The target was magnesium-dependent phosphatase-1 from Tuberaceae.

Target sequence: MDPPKTLTDTHPLPKLIIFDLDFTLWPYWIDTHAIPPLRLPPPPPPPPPPPSSPLPTLLDATNTPLPLYPATLPLLAHLASASGVRLAVASRTHTPALALQALDLYNVRQYFDYLEIYPGSKTRHMHRLREKSGVEFRDMLFFDDERRNRDVCGLGVWFVLVGERGVGGGLFDRGVRGWRGGVGVAGAEEGKEVVEVVEVGLI

Starting antibody Fv: VH: QVQLVESGAEVKKPGSSVKVSCKASGGIFSIPGISWVRQAPGRGLEWMGRFFTRLGAANYAQNFPGRVTITADKSTSTVYMELRSLTSDDTAVYYCARTHYGKALDVWGQGTMVTVSS VL: AIRMTQSPSTLSASVGDRVTITCRASQTLYDFLAWYQQKPGKAPKLLIYDADFLLSGVPSRFSGSGSGTEFTLTISSLQPDDFATYYCQQLFPFPGATFGQGTRLEIK

Co-folded model of the target and the binder:
């Protein structure tokens, strides 16, 4: 429940924070693991279970549970409350309508100022985000679980490799601190800062 | 550095079943999914189905209606593929493979030869 | 189901040649396609995913291109270790991840 430390330490924040969906906010591929239609599970019977934080979960057409990662909701809530920070999605899924439905059903779509959901290189998504937001690439921080999407670093976008536990406050803080250390380098290159974050993410 | 180790070769009679195991080093939780792919001698690759390790669900190729079951045991980090109602056409090498980057199969087991003969 | 067709089925070539293998899909895959190499008696090895992304540790003489319904695997200067069978695979999820029938690359 505690906010990420970099949200409260009065040092600079990226102007746009961008998340992939699959294996970043939720532990599945929406276009592979989910069979439409998606739905909410039935409400739990009274009395409600003890307050271990239940993970928000959807059901697909075959009753397969589709959970968020544990830290997804609290992280997004903290980021949405932060001043001067905008949020975006950048996803390559070939089922954009299903991804949007999932975001609606999880009740998290409202947290995002921009949704870029379509196949193709994430460099296209980043160009579209700059056009729509006016935020320069060097002020963008991007969380994604796939190494191939590091090509955004050639634009100057700061890339953070998401591990098997998905997003979380610790990873977010490491990403922001990496971005702070790299701010002012012309075009964040596929160099030192990206390699350093990627190496930690590989562990 | 995930490794997938499959169970040993099997000789089976027509009409019986085979259950091949695939053990993942580093634990099954670190793996998004396990696919099963077979290859008859001199033939191409045939995808059979996959198990979604984090969701605990599976889906199957249409070519094997009702014949394949893929399950997992989290305590042993092992995925199982059971093929029922065997015929000689099921003689093949059976591979397990990790489904990971781009949904591709990036780590493969060594293969399990299953021979179906009378 | 998405049909995957490779051409040629067999290709004879010499060390040092540039070779190209084609994979065609019955419907658009966008860039969701992988390439595998398989040697006799061994499991397949992933070379490329998402049409053009070379896996770490794969020699740079291998490259992939294409999108939509037509994809190519190119080996820029064939080495002795490259004589193998090559498979493409569509990476769409349902009803399953179909392979091409394979292309056997032989020494001439």
């Amino acid at each position: 429940m505690d906010p990420p430390k970099t949200l409260t330490d009065t040092h600079p924040l990226p102007k746009l924070i961008i998340f992939d969906l699959d294996f970043t906010l939720w532990p599945y591929w929406i276009d592979t693991h989910a069979i439409p239609p998606l739905r909410l599970p039935p409400p739990p019977p009274p009395p409600p279970p003890p307050p271990s934080s239940p993970l928000p979960t959807l059901l697909d057409a075959t009753n397969t549970p589709l959970p968020l990662y544990p830290a997804t909701l609290p992280l997004l809530a903290h980021l949405a409350s932060a001043s001067g920070v905008r949020l975006a999605v950048a996803s390559r899924t070939h089922t954009p309508a299903l991804a949007l439905q999932a975001l609606d059903l999880y009740n998290v779509r409202q947290y995002f100022d921009y949704l870029e959901i379509y196949p193709g290189s994430k460099t296209r998504h980043m160009h579209r985000l700059r056009e729509k937001s006016g935020v320069e690439f060097r002020d963008m921080l991007f969380f994604d679980d796939e190494r191939r999407n590091r090509d955004v670093c050639g634009l100057g976008v700061w890339f953070v490799l998401v591990g098997e536990r998905g997003v979380g406050g610790g990873l977010f803080d490491r990403g922001v601190r990496g971005w702070r250390g790299g701010v002012g380098v012309a075009g964040a290159e596929e160099g030192k800062e990206v390699v350093e974050v990627v190496e930690v993410g590989l562990i | 550095q995930v490794q997938l180790v499959e169970s040993g070769a099997e000789v089976k009679k027509p009409g019986s079943s085979v259950k091949v195991s695939c053990k993942a080093s580093g634990g099954i939780f670190s793996i998004p999914g396990i696919s099963w792919v077979r290859q008859a001698p001199g033939r191409g690759l045939e995808w059979m189905g996959r198990f979604f390790t984090r969701l605990g669900a599976a889906n199957y190729a249409q070519n094997f209606p009702g014949r394949v079951t893929i399950t997992a045991d989290k305590s042993t980090s092992t995925v199982y593929m059971e093929l029922r109602s065997l015929t000689s056409d099921d003689t093949a090498v059976y591979y397990c493979a990790r489904t990971h980057y781009g949904k591709a199969l990036d780590v493969w087991g060594q293969g399990t030869m299953v021979t179906v003969s009378s | 189901a998405i049909r995957m067709t490779q051409s040629p089925s067999t290709l004879s070539a010499s060390v040092g040649d540039r070779v190209t293998i084609t994979c065609r899909a019955s419907q658009t895959l966008y860039d969701f396609l992988a390439w595998y190499q398989q040697k006799p008696g061994k499991a397949p090895k992933l070379l490329i995913y998402d049409a053009d992304f070379l896996l770490s540790g794969v020699p740079s003489r291998f490259s992939g291109s294409g999108s939509g319904t037509e994809f190519t695997l190119t080996i820029s200067s064939l080495q002795p270790d490259d004589f193998a069978t090559y498979y493409c695979q569509q990476l769409f999820p349902f009803p399953g991840a179909t392979f091409g029938q394979g292309t056997r690359l032989e020494i001439k």

All structures and binding effects described here were computed, and none was measured.

In round 1, H:R50→G + H:R54→K + L:D50→L was predicted to be highly detrimental to binding. (H: and L: mark the binder's heavy and light chains, each numbered sequentially; target residues have no prefix.) H:R50 had rested against T32, H:R54 had hydrogen-bonded to the E164 backbone, and L:D50 had formed salt bridges with R92 and R148. The variant could not be placed reliably, so its contacts were unknown, but leucine could not have replaced the charge lost beside those arginines.

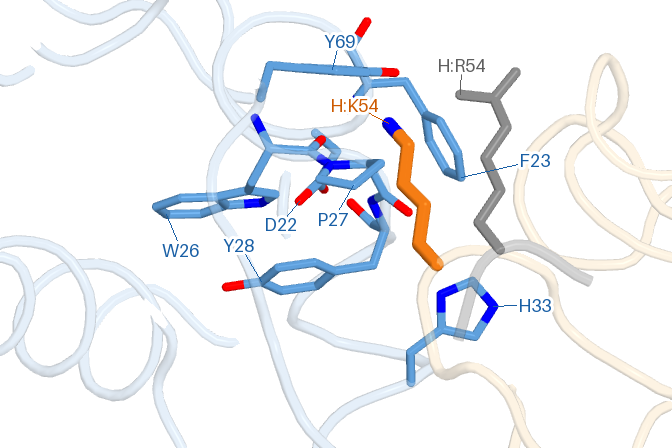
H:R54→K is overlaid on the earlier pose near F23, P27 and Y28, with the old side chain gray, the new one orange and target residues blue. These views use one predicted model apiece and draw its polar contacts as dashes; a bond that most other predictions lack is treated as absent in the text.

In round 2, the binding prediction for H:Y101→I + L:F32→W + L:D52→T + L:F92→L was a large loss. L:F32 had lain against R92, H94 and P119, L:F92 had met H94, and L:D52 had paired with R148, while H:Y101 only grazed the target. No dependable pose emerged. Losing the acid or crowding the site with tryptophan could each have contributed.

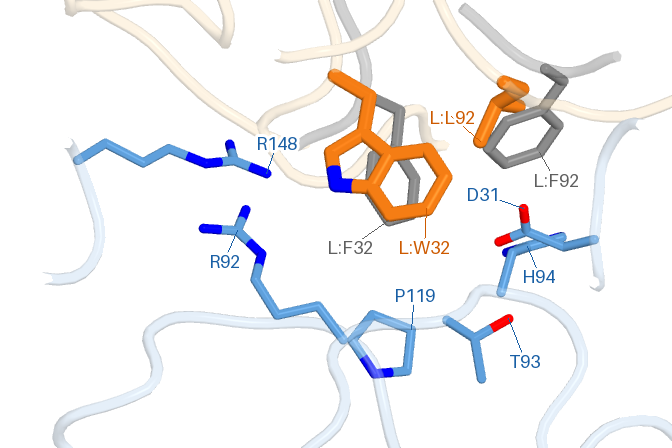
L:F32→W and L:F92→L are shown with R92, H94 and P119.

What H:S30→N + H:H100→V + L:F53→Q did in round 3 was sharply reduce predicted binding. The heavy-chain residues had only brushed E164 and W29, whereas L:F53 had packed against R148. An aromatic ring suits arginine's flat charged group, so its removal may have mattered, though there was no trustworthy pose to confirm this.

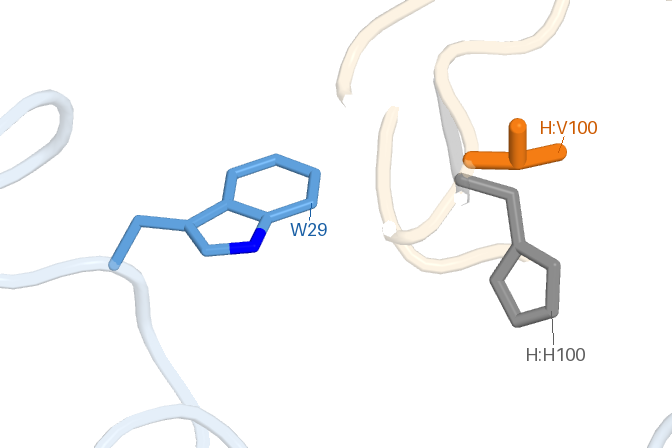
H:H100→V is shown beside W29.

Applied in round 4, L:D31→N + L:D50→S was predicted to harm binding severely. Both aspartates had formed salt bridges with R92, and L:D50 had also reached R148. The replacements were polar but neutral, and the variant's placement became uncertain. This suggested that the arginine patch needed negative charge at one or both positions.

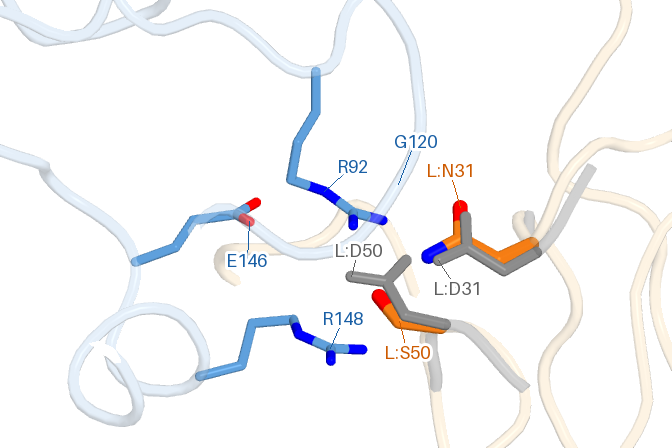
L:D31→N and L:D50→S are overlaid on the earlier pose beside R92, E146 and R148.

The computed call for H:T99→I + L:D52→I in round 5 was a large loss. H:T99 had sat against W29, and L:D52 had paired with R148. No reliable new contacts were available. Removing the salt bridge was a plausible cause, but isoleucine might also have been too bulky beside W29.

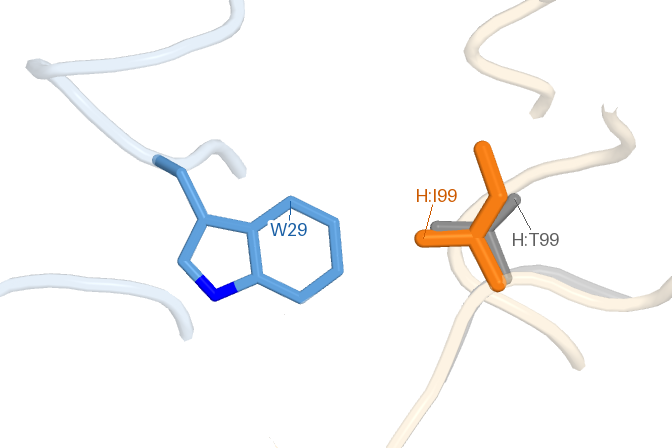
H:T99→I is shown next to W29.

In round 6, L:Y49→D + L:D50→E + L:D52→S + L:F94→Y greatly reduced modelled binding. The first three positions had bordered R148, while L:F94 had packed against T32 and I35. Despite a greater net negative charge, the variant found no convincing pose. The placement of the acids may have counted for more than their total, although the added hydroxyl at L:94 could also have interfered.

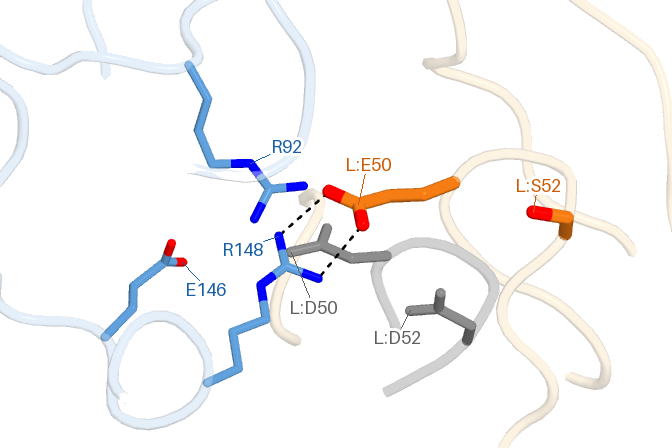
L:D50→E and L:D52→S appear with R92, E146 and R148.

In round 7, L:Y30→M + L:F32→D + L:D50→E was predicted to be strongly detrimental. Both aromatic rings had covered H94 and P119, a surface that flexible methionine and small, charged aspartate would probably fit less well. Glutamate kept the charge at L:50 but lengthened its reach near E146, another acid. With the pose unresolved, these explanations stayed tentative.

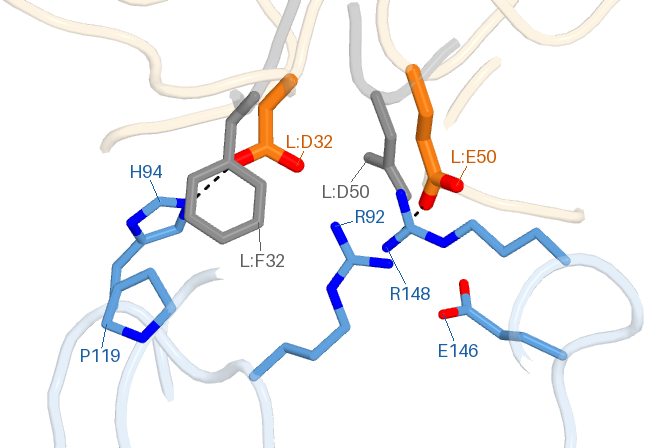
L:D50→E and L:F32→D are shown among R92, H94, P119 and R148.

For H:S30→R + L:Y49→W + L:F92→Y in round 8, the binding prediction was a heavy loss. H:S30 and L:Y49 had made only glancing contact with E164 and R148, respectively, and L:F92 had leaned on H94. Every replacement was larger, so crowding was possible, but the complex was too uncertain to show it. The starting design remained the running best.

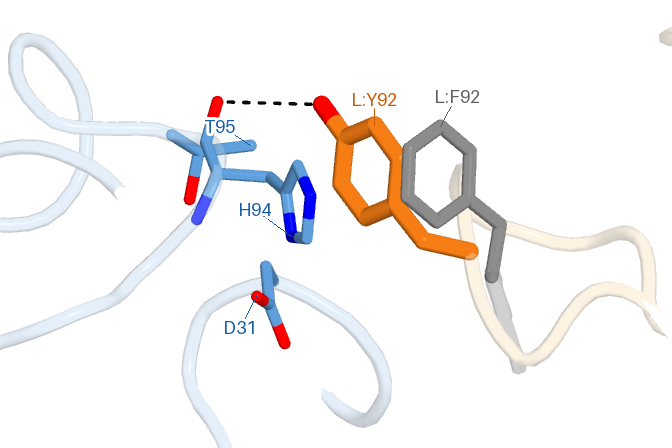
L:F92→Y is shown with the target's D31, H94 and T95.

What H:I31→F + H:F52→G + L:F92→L + L:P93→S did in round 9 was boost predicted binding, and the variant became the running best. L:L92 stayed against H94 and added a backbone hydrogen bond to it. Glycine at H:52 gave up most of the contact with H33, L:S93 lost the proline's packing against D31 and T32, and H:31 made no lasting contact before or after. Elsewhere, H:R54 exchanged its bond to the E164 backbone for packing against F23. Smaller, more flexible residues may have let the loops settle better, but no single change could be credited.

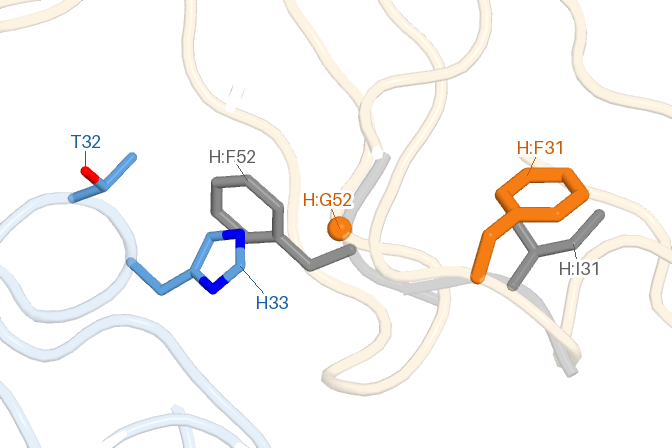
H:F52→G and H:I31→F are shown with T32 and H33.

Applied to that design in round 10, H:T99→V + H:Y101→K was predicted to be beneficial, and both changes were carried forward. Valine kept the contact with W29, replacing threonine's hydroxyl with a methyl that plausibly suited the indole ring without adding much bulk. H:K101, like the tyrosine, only skimmed E146 and formed no salt bridge. H:S30 gained a hydrogen bond to E164, and H:R54 left F23 to regain its bond to the E164 backbone, so the benefit may have been partly indirect.

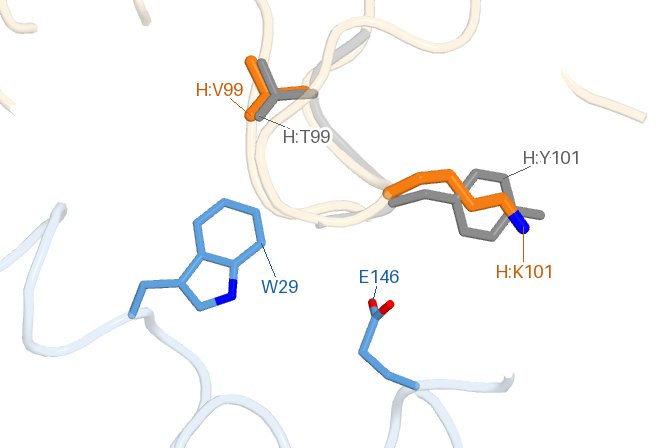
H:T99→V and H:Y101→K appear with W29 and E146.

In round 11, the computed binding call for H:H100→Q + L:L91→T + L:G96→S was essentially no change. Glutamine touched W29 as lightly as histidine had, and neither light-chain position engaged the target steadily before or after. The round 10 design remained the running best.

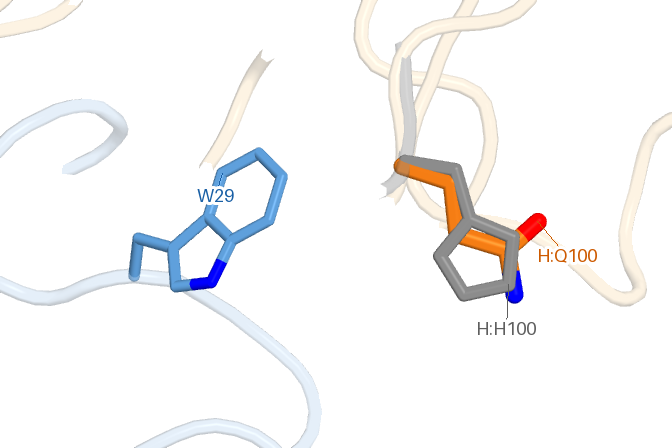
H:H100→Q is shown beside W29.

In round 12, H:K103→S + L:Y30→F + L:F53→L cut predicted binding steeply. H:K103 had packed against W29, formed a salt bridge with the target's D31 and hydrogen-bonded to T32. Serine lacked the length and charge to do all that, making it a likely contributor. However, the L:Y30 hydroxyl and the ring beside R148 were removed too, and no credible pose was obtained.

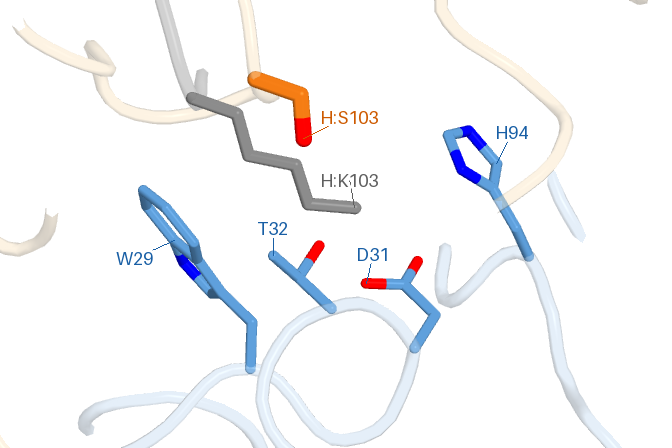
H:K103→S is shown with the target's W29, D31 and T32.

In round 13, H:H100→Q + L:L91→T + L:A97→V was predicted to benefit binding, giving a new running best. H:Q100 still only brushed W29, and neither light-chain position held a steady target contact, but H:R50 gained a hydrogen bond to the T32 backbone. Comparison with round 11 suggested that L:V97 helped in this setting, or that L:S96 had masked a benefit of the shared changes. Contacts at the changed positions did not explain the gain.

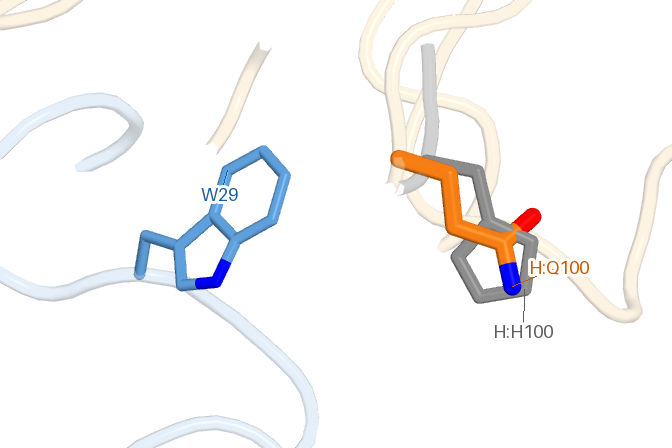
H:H100→Q is drawn with W29.

The binding prediction for H:R54→G + L:Y30→F + L:F53→I + L:L92→F in round 14 was a large loss, and the changes were not kept. Glycine gave up the arginine's contacts with F23 and the E164 backbone, and merely grazed P27. The light-chain replacements retained their contacts, including the backbone bond from L:92 to H94, which therefore did not require leucine. Elsewhere, L:F32 parted from R92 and L:F94 from I35. Losing H:R54 was the most evident explanation, though it was not tested alone.

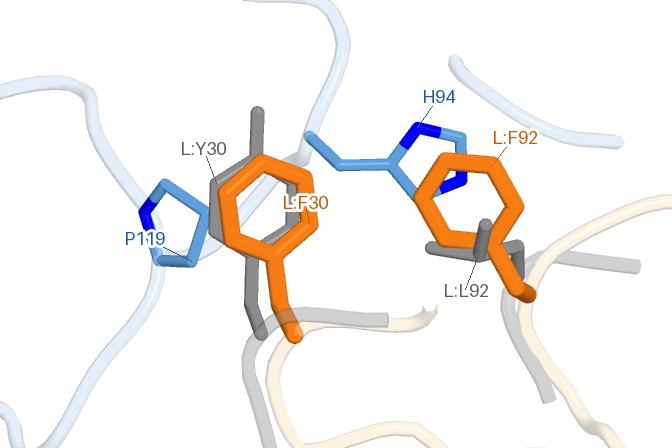
L:L92→F and L:Y30→F are shown with H94 and P119.

The best design overall came from round 13 and also carried the changes of rounds 9 and 10. It was predicted to bind far better than the start, with a confidently modelled interface.

Final sequence: VH: QVQLVESGAEVKKPGSSVKVSCKASGGIFSFPGISWVRQAPGRGLEWMGRFGTRLGAANYAQNFPGRVTITADKSTSTVYMELRSLTSDDTAVYYCARVQKGKALDVWGQGTMVTVSS VL: AIRMTQSPSTLSASVGDRVTITCRASQTLYDFLAWYQQKPGKAPKLLIYDADFLLSGVPSRFSGSGSGTEFTLTISSLQPDDFATYYCQQTLSFPGVTFGQGTRLEIK

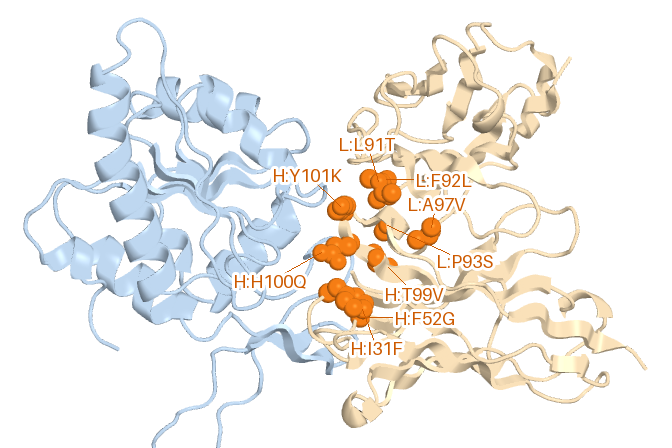
The whole final complex is shown with the target pale blue, the binder pale orange and side chains that differ from the start as orange spheres.

Against this target, the predictions favored aspartates at L:31, L:50 and L:52 facing R92 and R148, with the rings of L:Y49 and L:F53 alongside R148. They favored aromatics at L:30 and L:32 over H94 and P119, a hydrophobic residue at L:92 against H94, and L:F94 against T32 and I35. In the heavy chain, the preferred design surrounded W29 with compact H:P32 and H:V99 and the long side chain of H:K103, whose charge met the target's D31. H:L55 covered Y28, H33 and T64, while arginines at H:50 and H:54 bonded to the backbones of T32 and E164.

Because changes always came in groups, these preferences remained inferences. Predicted gains came from combinations that adjusted peripheral loop residues or made conservative swaps at packing sites. The predictions argued against combinations that neutralized or lengthened the light-chain aspartates, replaced the aromatics at L:30, L:32 or L:53, or cut back H:R50, H:R54 or H:K103.